# Shaping a minibinder against a putative acetyltransferase

Our target was a putative acetyltransferase from Symmachiella dynata. The site comprised two helical stretches and their adjoining loops, where a small hydrophobic patch lay beside a run of acidic residues.

The target sequence, possibly one domain of the protein: MRHASASDLEFIAESFVKIPRFMQSGETDAYIAALPTQVDDSIRELASRYICDDDRIALVVESEGQLIACLLGEIRQPSLTAANLGDVGFISICWVEPQFRNSGCAAKLVSEAEEWFCSRGIELLEVSYMAKNETAANVWQQLGFEPFRVLAYKSLAGD

The starting minibinder, 69 residues long: GILILKGKAKLIAKRNGKYIDVYAEGTTRYDEETKEFIPITAKTDKENIELTDAELKRFGEILLKRYNQ

Structure prediction before any mutation:
């Protein structure tokens, strides 16, 4: 496990679309269907910022010369803007290739990210995952994250 | 006003179809009213690489964010 470099940019950019692709390959709702499934230059720019910015982290895991997992995080304002909190750490992506799941890879990535956030004076971490994704909910709760908000949507398109 | 921003930053450049790490060091000016960078100088660790305007803007953005921390 290591910090990402330029050679990892396409893998990191792809991580932004892997969850949407997986969700759209099965039963999906209108909001999931609107997520991007193709990498474009704006996604590559975002990936570059996670690799280069001082207030962001990009970690990758290699196995036998192949990238198999990544974690992307950032220091930002808390999701509850009315809260009297300083900056928080936010985990934007934690992706592990399907054949390497249940290998402890996500736990190791999250642990390394926690150390990094702590070294920056961060005391609170946030993550976001789809409300209907029970697997993600279970994994994050096992890693010590407590759910605190649900975002819900309603389509108003009658025709 | 004009901020003078100095420092080192890692950038990612695309050259000949490949992404490469470029380590830049230099000085840039940031106009707080117009929100524009006016680069003064930036050297890189790659002898034959001149930074593009977009890359110089990224350099300045990294330095500005660091200044505001």

Every structure and binding outcome here was computed, and none was measured.

At the outset, the binder's first two strands laid I12 and Y19 over the patch around target A6 and L9, while K10 and D21 hydrogen-bonded to the target's backbone. From the binder's helix, R58, K65 and R66 formed salt bridges with the acidic loop of target D53, D54 and D55. Each variant was built on the best design so far and judged against it.

## 1. D21E and I62V

With D21E and I62V, the binder ended up binding worse in the prediction. On the second strand, the longer glutamate kept aspartate's contacts with target S5 and A6. On the helix, valine gave up isoleucine's faint touch on target D53 and D54, and elsewhere binder K10 lost its hydrogen bond to target A4. Either mutation could have been responsible, and neither was kept.

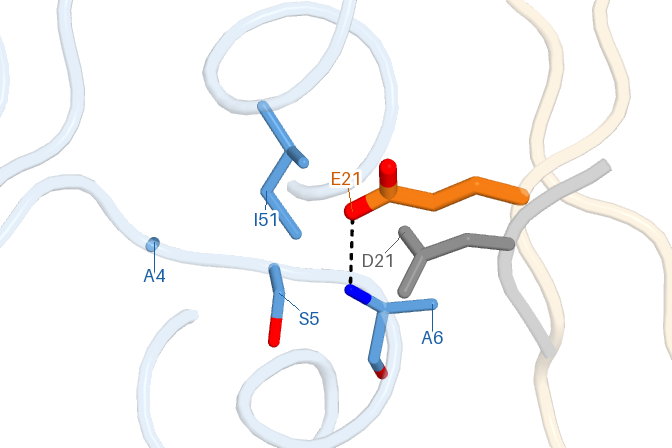
D21E beside target A4, S5, A6 and I51, with the old side chain in gray, the new one in orange and target residues in blue. In every panel, a dashed line is a polar contact in that particular model; the text goes by what most predictions agree on, which may be fewer bonds.

## 2. R58H

The R58H change seemed to help predicted binding. On the binder's helix, arginine had formed a salt bridge with target D53, but it also lay against the positively charged target R49. Histidine still rested on R49 and hydrogen-bonded to D53. Being mostly neutral, it probably eased the repulsion while keeping a polar link. Although binder K10 lost its bond to target A4, and binder D21 its contact with target S5, R58H was carried forward.

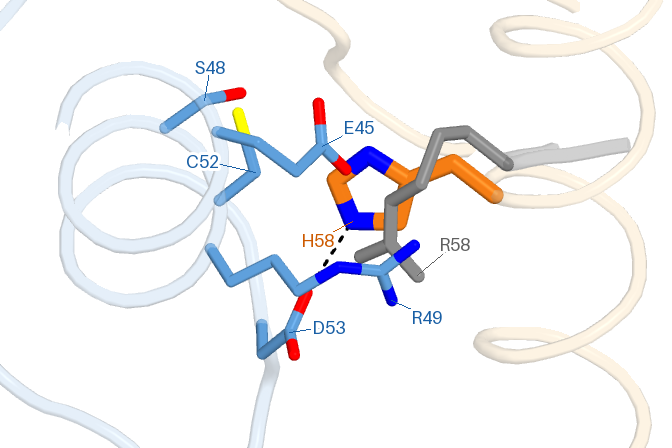
R58H among target E45, S48, R49, C52 and D53.

## 3. E32K and N68L

For E32K with N68L, the computed verdict was binding about level with the best design so far. Neither loop position 32 nor helix position 68 held a lasting contact with the target, before or after. The pair was left behind.

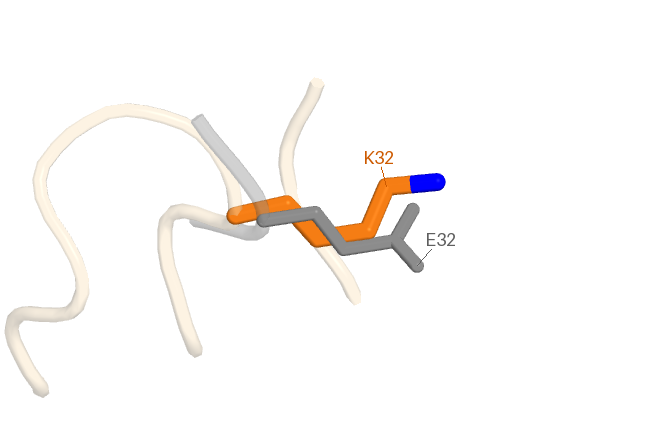
E32K, with no target residue near enough to draw.

## 4. Y19L

With Y19L engineered in, the target was predicted to find this binder a far looser partner. From the second strand, tyrosine had covered target A6, L9 and E10 and hydrogen-bonded to E10. Leucine reached only A6 and L9. Hydrophobic contact alone was apparently insufficient where a long ring with a polar tip could also engage the glutamate, so tyrosine stayed.

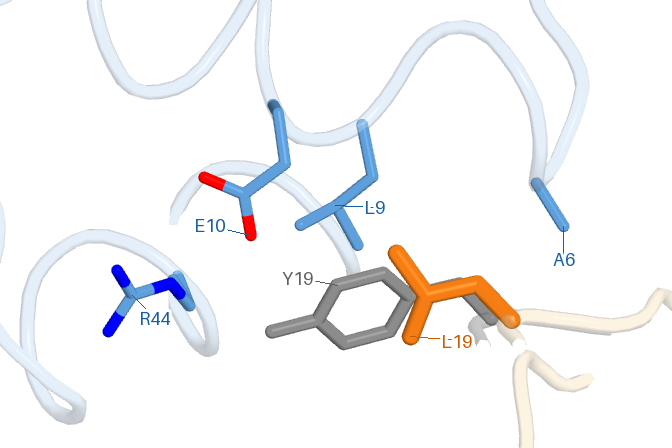
Y19L facing target A6, L9, E10 and R44.

## 5. K10M

As for K10M, the binder came out far worse in predicted binding. Lysine, on the first strand, had only grazed target A4, S5, I51 and C52, yet with methionine the binder could not be placed reliably. Such light contacts did not explain so large a loss, though a positive, hydrogen-bonding tip may have mattered near the target's backbone oxygens. The mutation was dropped.

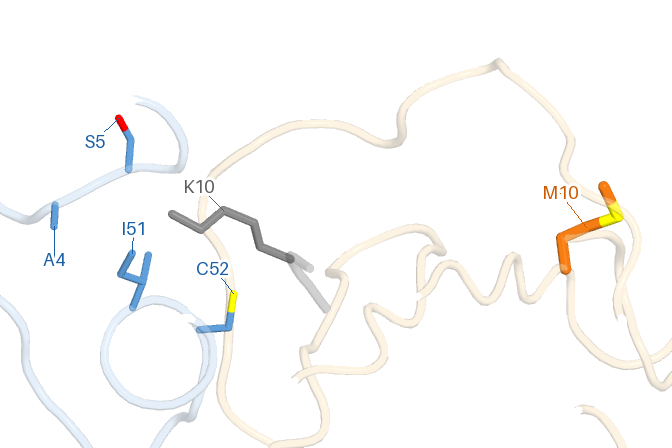
K10M laid onto the earlier design's pose, near target A4, S5, I51 and C52.

## 6. I12F

The I12F change appeared to hurt modelled binding badly. Isoleucine, on the first strand, had nestled among target A6, L9, S48, I51 and C52. With phenylalanine, no trustworthy arrangement of the complex emerged. The rigid ring was probably too bulky for this hydrophobic spot, and isoleucine remained.

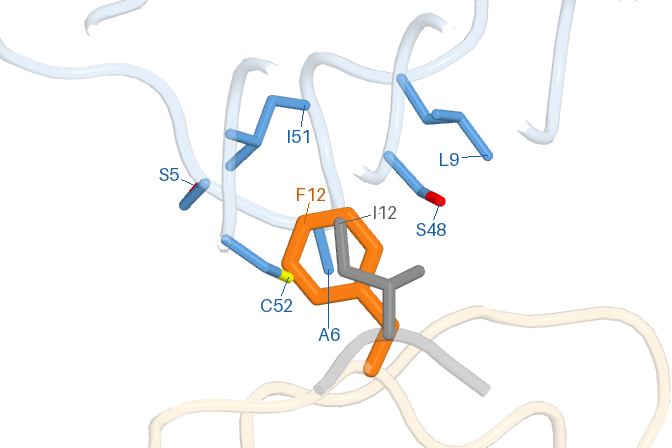
I12F amid target A6, L9, S48, I51 and C52.

## 7. D21G

For D21G, the prediction was weaker binding than the best design so far. Aspartate had leaned on target A6 and hydrogen-bonded to its backbone, whereas glycine hardly reached it. Binder Y19 also lost its bond to target E10. New contacts from binder K10 to target I51 and C52 apparently did not compensate, and glycine was set aside.

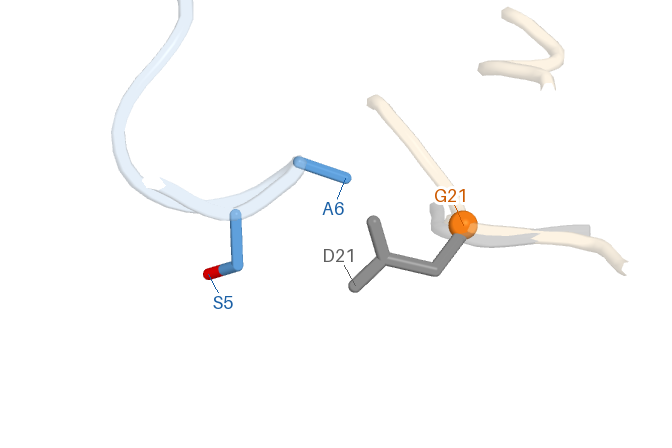
D21G next to target S5 and A6.

## 8. D21N

Once D21N was built in, the binder was expected to be a looser partner. Asparagine kept both the packing and the backbone hydrogen bond at target A6, so the contacts gave no explanation. One possibility was charge: A6 lay at the start of a helix, where exposed backbone amides generally welcome a negative side chain. Aspartate was retained.

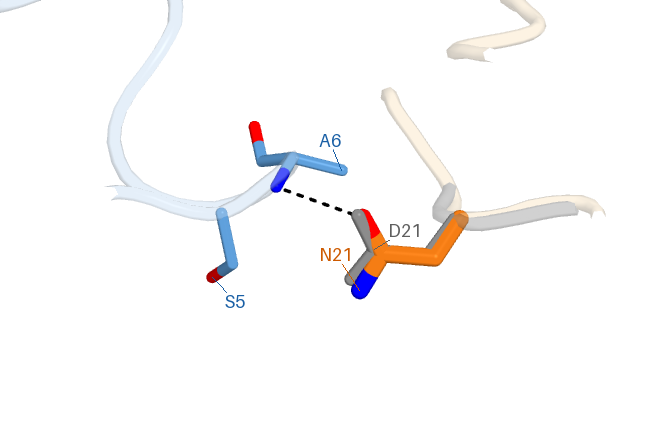
D21N alongside target S5 and A6.

## 9. L11R and E61D

Given L11R and E61D, the binder ended up with far poorer computed binding. Leucine on the first strand had just brushed target C52, while glutamate on the helix had formed a salt bridge with target R49. The variant had no dependable placement on the target. The shorter aspartate might have fallen short of R49, or the new arginine might have disturbed the strand. The effects could not be separated, and both mutations were discarded.

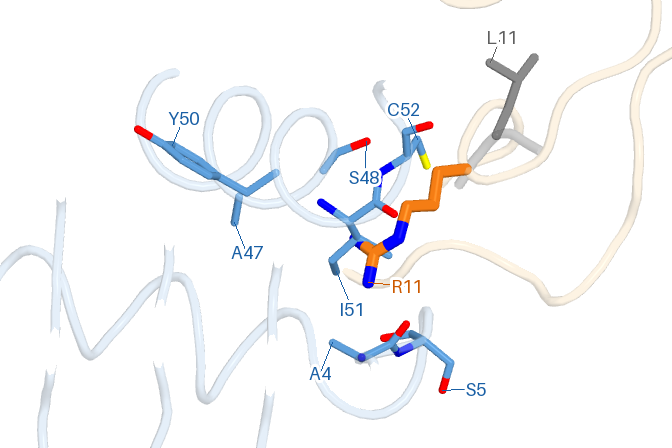
L11R overlaid on the earlier design's pose, with nearby target residues including S48, I51 and C52.

## 10. I20L

The I20L change seemed to do essentially nothing to predicted binding. Although it sat between binder Y19 and D21, either side chain only skimmed target A6. That fitted the usual geometry of a strand, where neighbouring side chains point to opposite faces. Isoleucine stayed.

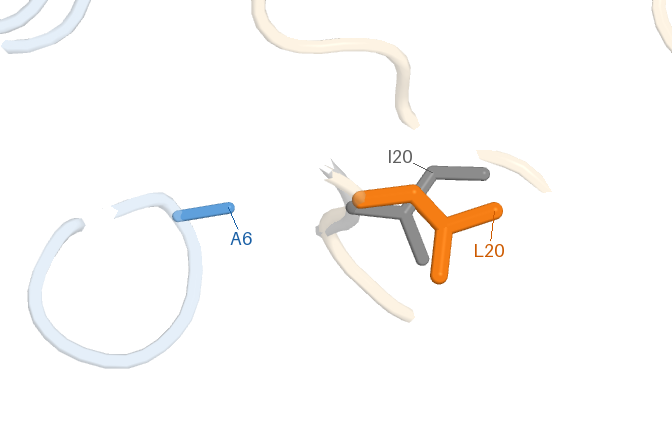
I20L near target A6.

## 11. I2T and K10R

For I2T with K10R, the computed call was improved binding over the best design so far. Position 2, on the first strand, made no persistent target contact in either form. At position 10, lysine's glancing contacts gave way to arginine's hydrogen bonds with the backbone of target A4 and I51. Its broad, charged tip thus bridged both stretches of the site, something methionine could not offer. That made K10R the likelier contributor, although it was never tested alone. Both mutations were carried forward.

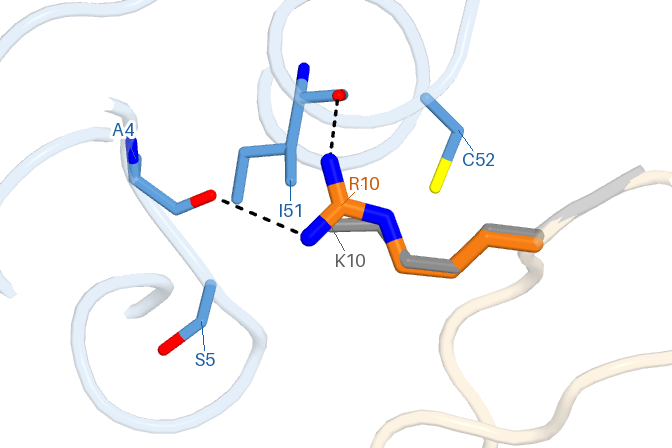
K10R with target A4, S5, I51 and C52.

## 12. R66E

With R66E introduced, the target was expected to find the binder a much looser partner. Arginine on the helix had lain against target D54 and formed a salt bridge with it. Glutamate put a negative charge beside that same aspartate, most likely turning attraction into repulsion. An added contact between binder H58 and target C52 did not rescue the variant, and arginine was kept.

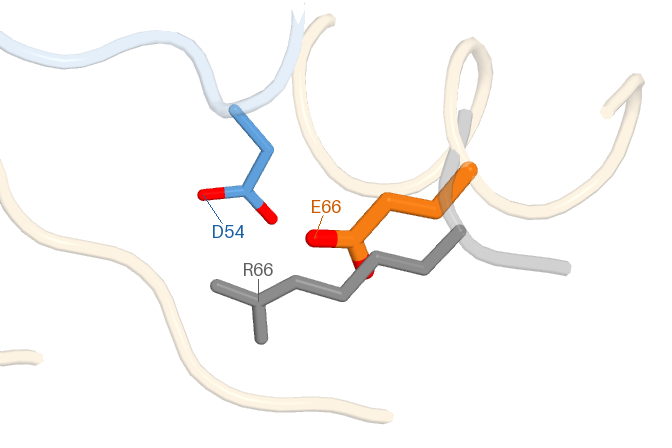
R66E opposite target D54.

## 13. A24P and K57D

As for A24P and K57D, the binder finished with weaker predicted binding. Neither position engaged the target consistently before or after, so direct contacts did not account for it. Proline may have disrupted the second strand's backbone hydrogen bonding, or aspartate may have destabilized the helix. Neither went forward.

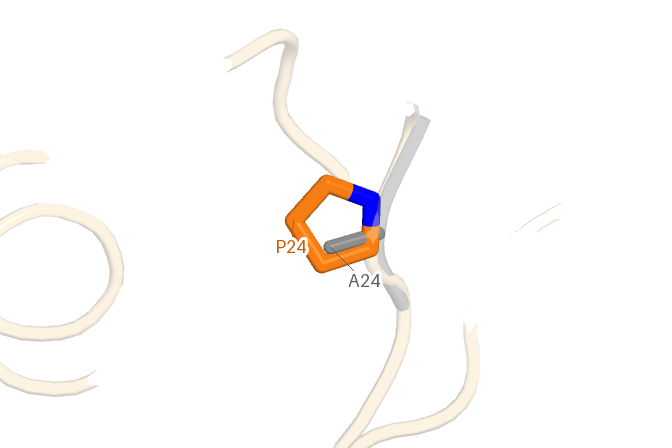
A24P, with no target residue close enough to appear.

## 14. I12V

The I12V change appeared to make little difference to modelled binding. Valine, a carbon shorter, lost touch with target C52 but still met A6, L9, S48 and I51. Set beside the phenylalanine result, this suggested that the patch tolerated a little empty space much better than extra bulk. With no clear gain, isoleucine remained.

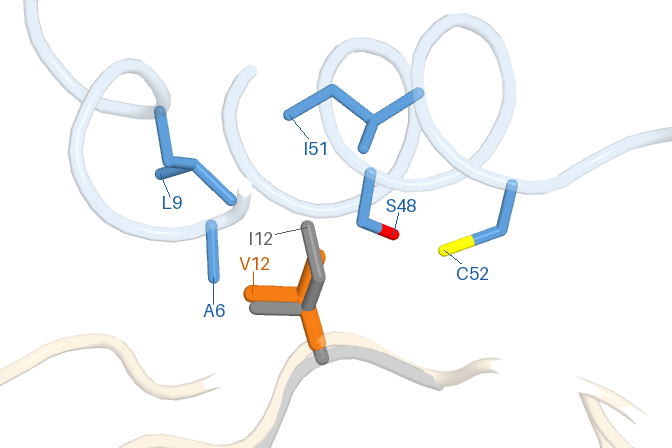
I12V against target A6, L9, S48, I51 and C52.

## 15. I12V and N68Q

For I12V paired with N68Q, predicted binding was roughly unchanged from the best design so far. Valine again gave up only target C52, and glutamine near the helix's end, like asparagine, found no regular partner on the target. Neither was adopted.

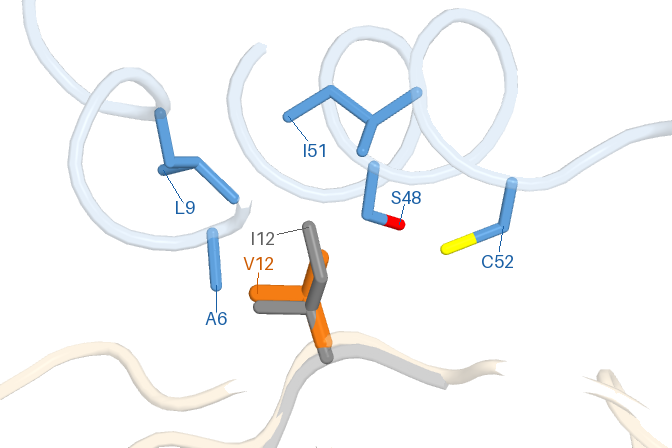
I12V in the paired variant, surrounded by target A6, L9, S48, I51 and C52.

## 16. T41S and I62Q

Carrying T41S and I62Q, the binder was modelled as a looser partner. Position 41, on the third strand, stayed out of the interface. On the helix, glutamine settled against target D53, where isoleucine had only lightly met C52, D53 and D54. Binder R10 gained packing against target I51 and C52, but binder I12 lost target L9, and Y19 lost its bond to target E10. Those losses may have outweighed the gains, though neither mutation could be singled out. Both were dropped.

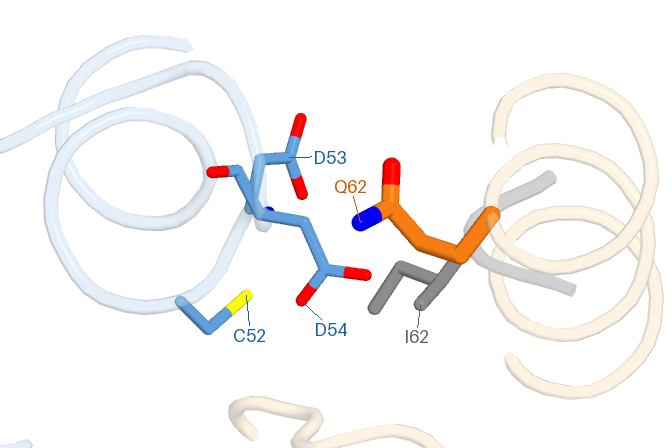
I62Q beside target C52, D53 and D54.

## 17. A54K

With A54K, the binder ended up binding about as well as before in the prediction. Neither alanine nor lysine at this helix position kept a stable target contact. Binder Y19 lost its hydrogen bond to target E10 here too, which suggested that this bond alone was not decisive. The mutation was not retained.

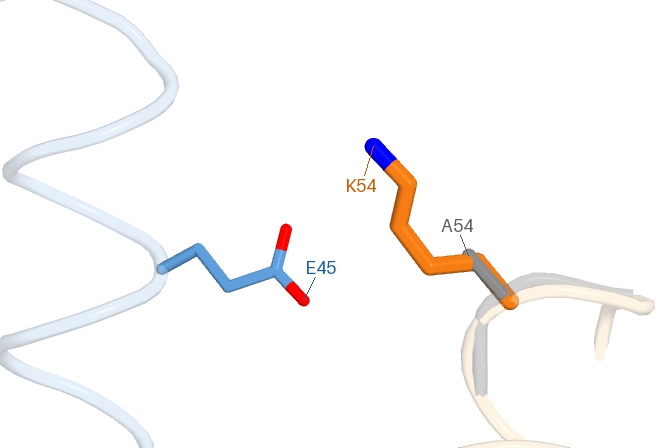
A54K near target E45.

## What this target wants from a binder

The best design overall was variant 11, which carried I2T, K10R and R58H. It was predicted to bind far better than the starting design, with a confidently modelled interface.

Its sequence: GTLILKGKARLIAKRNGKYIDVYAEGTTRYDEETKEFIPITAKTDKENIELTDAELKHFGEILLKRYNQ

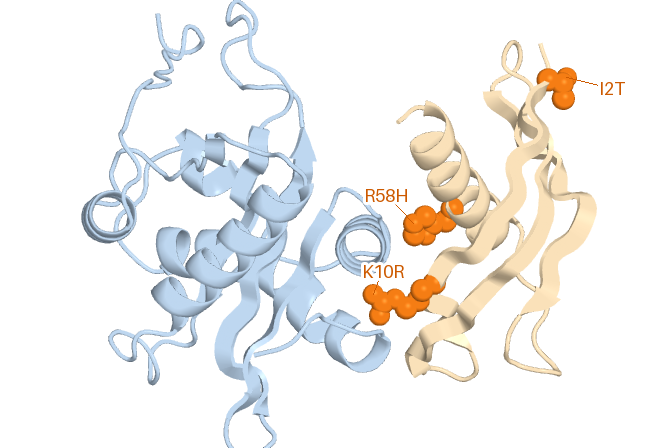
The whole final complex, with the target in pale blue, the binder in pale orange and the side chains changed by I2T, K10R and R58H as orange spheres.

On the binder's strands, the predictions favored a compact hydrophobic centre with polar anchors around it. Position 12 suited isoleucine or valine against target A6, L9 and I51, and position 19 suited a tyrosine reaching across to target E10. Arginine at 10, tested only alongside I2T, linked the backbone of target A4 and I51, while aspartate at 21 held the backbone of target A6.

On the binder's helix, they favored matching the target's charges locally: glutamate at 61 for target R49, arginine at 66 for target D54, and lysine at 65, which was never varied, for target D55. At 58, between the opposite charges of target R49 and D53, histidine fared better than arginine.

The choices to avoid, by these predictions, were a bulky ring at binder position 12, leucine at 19, methionine at 10, an uncharged residue at 21 and a negative charge at 66, facing the target's acidic loop.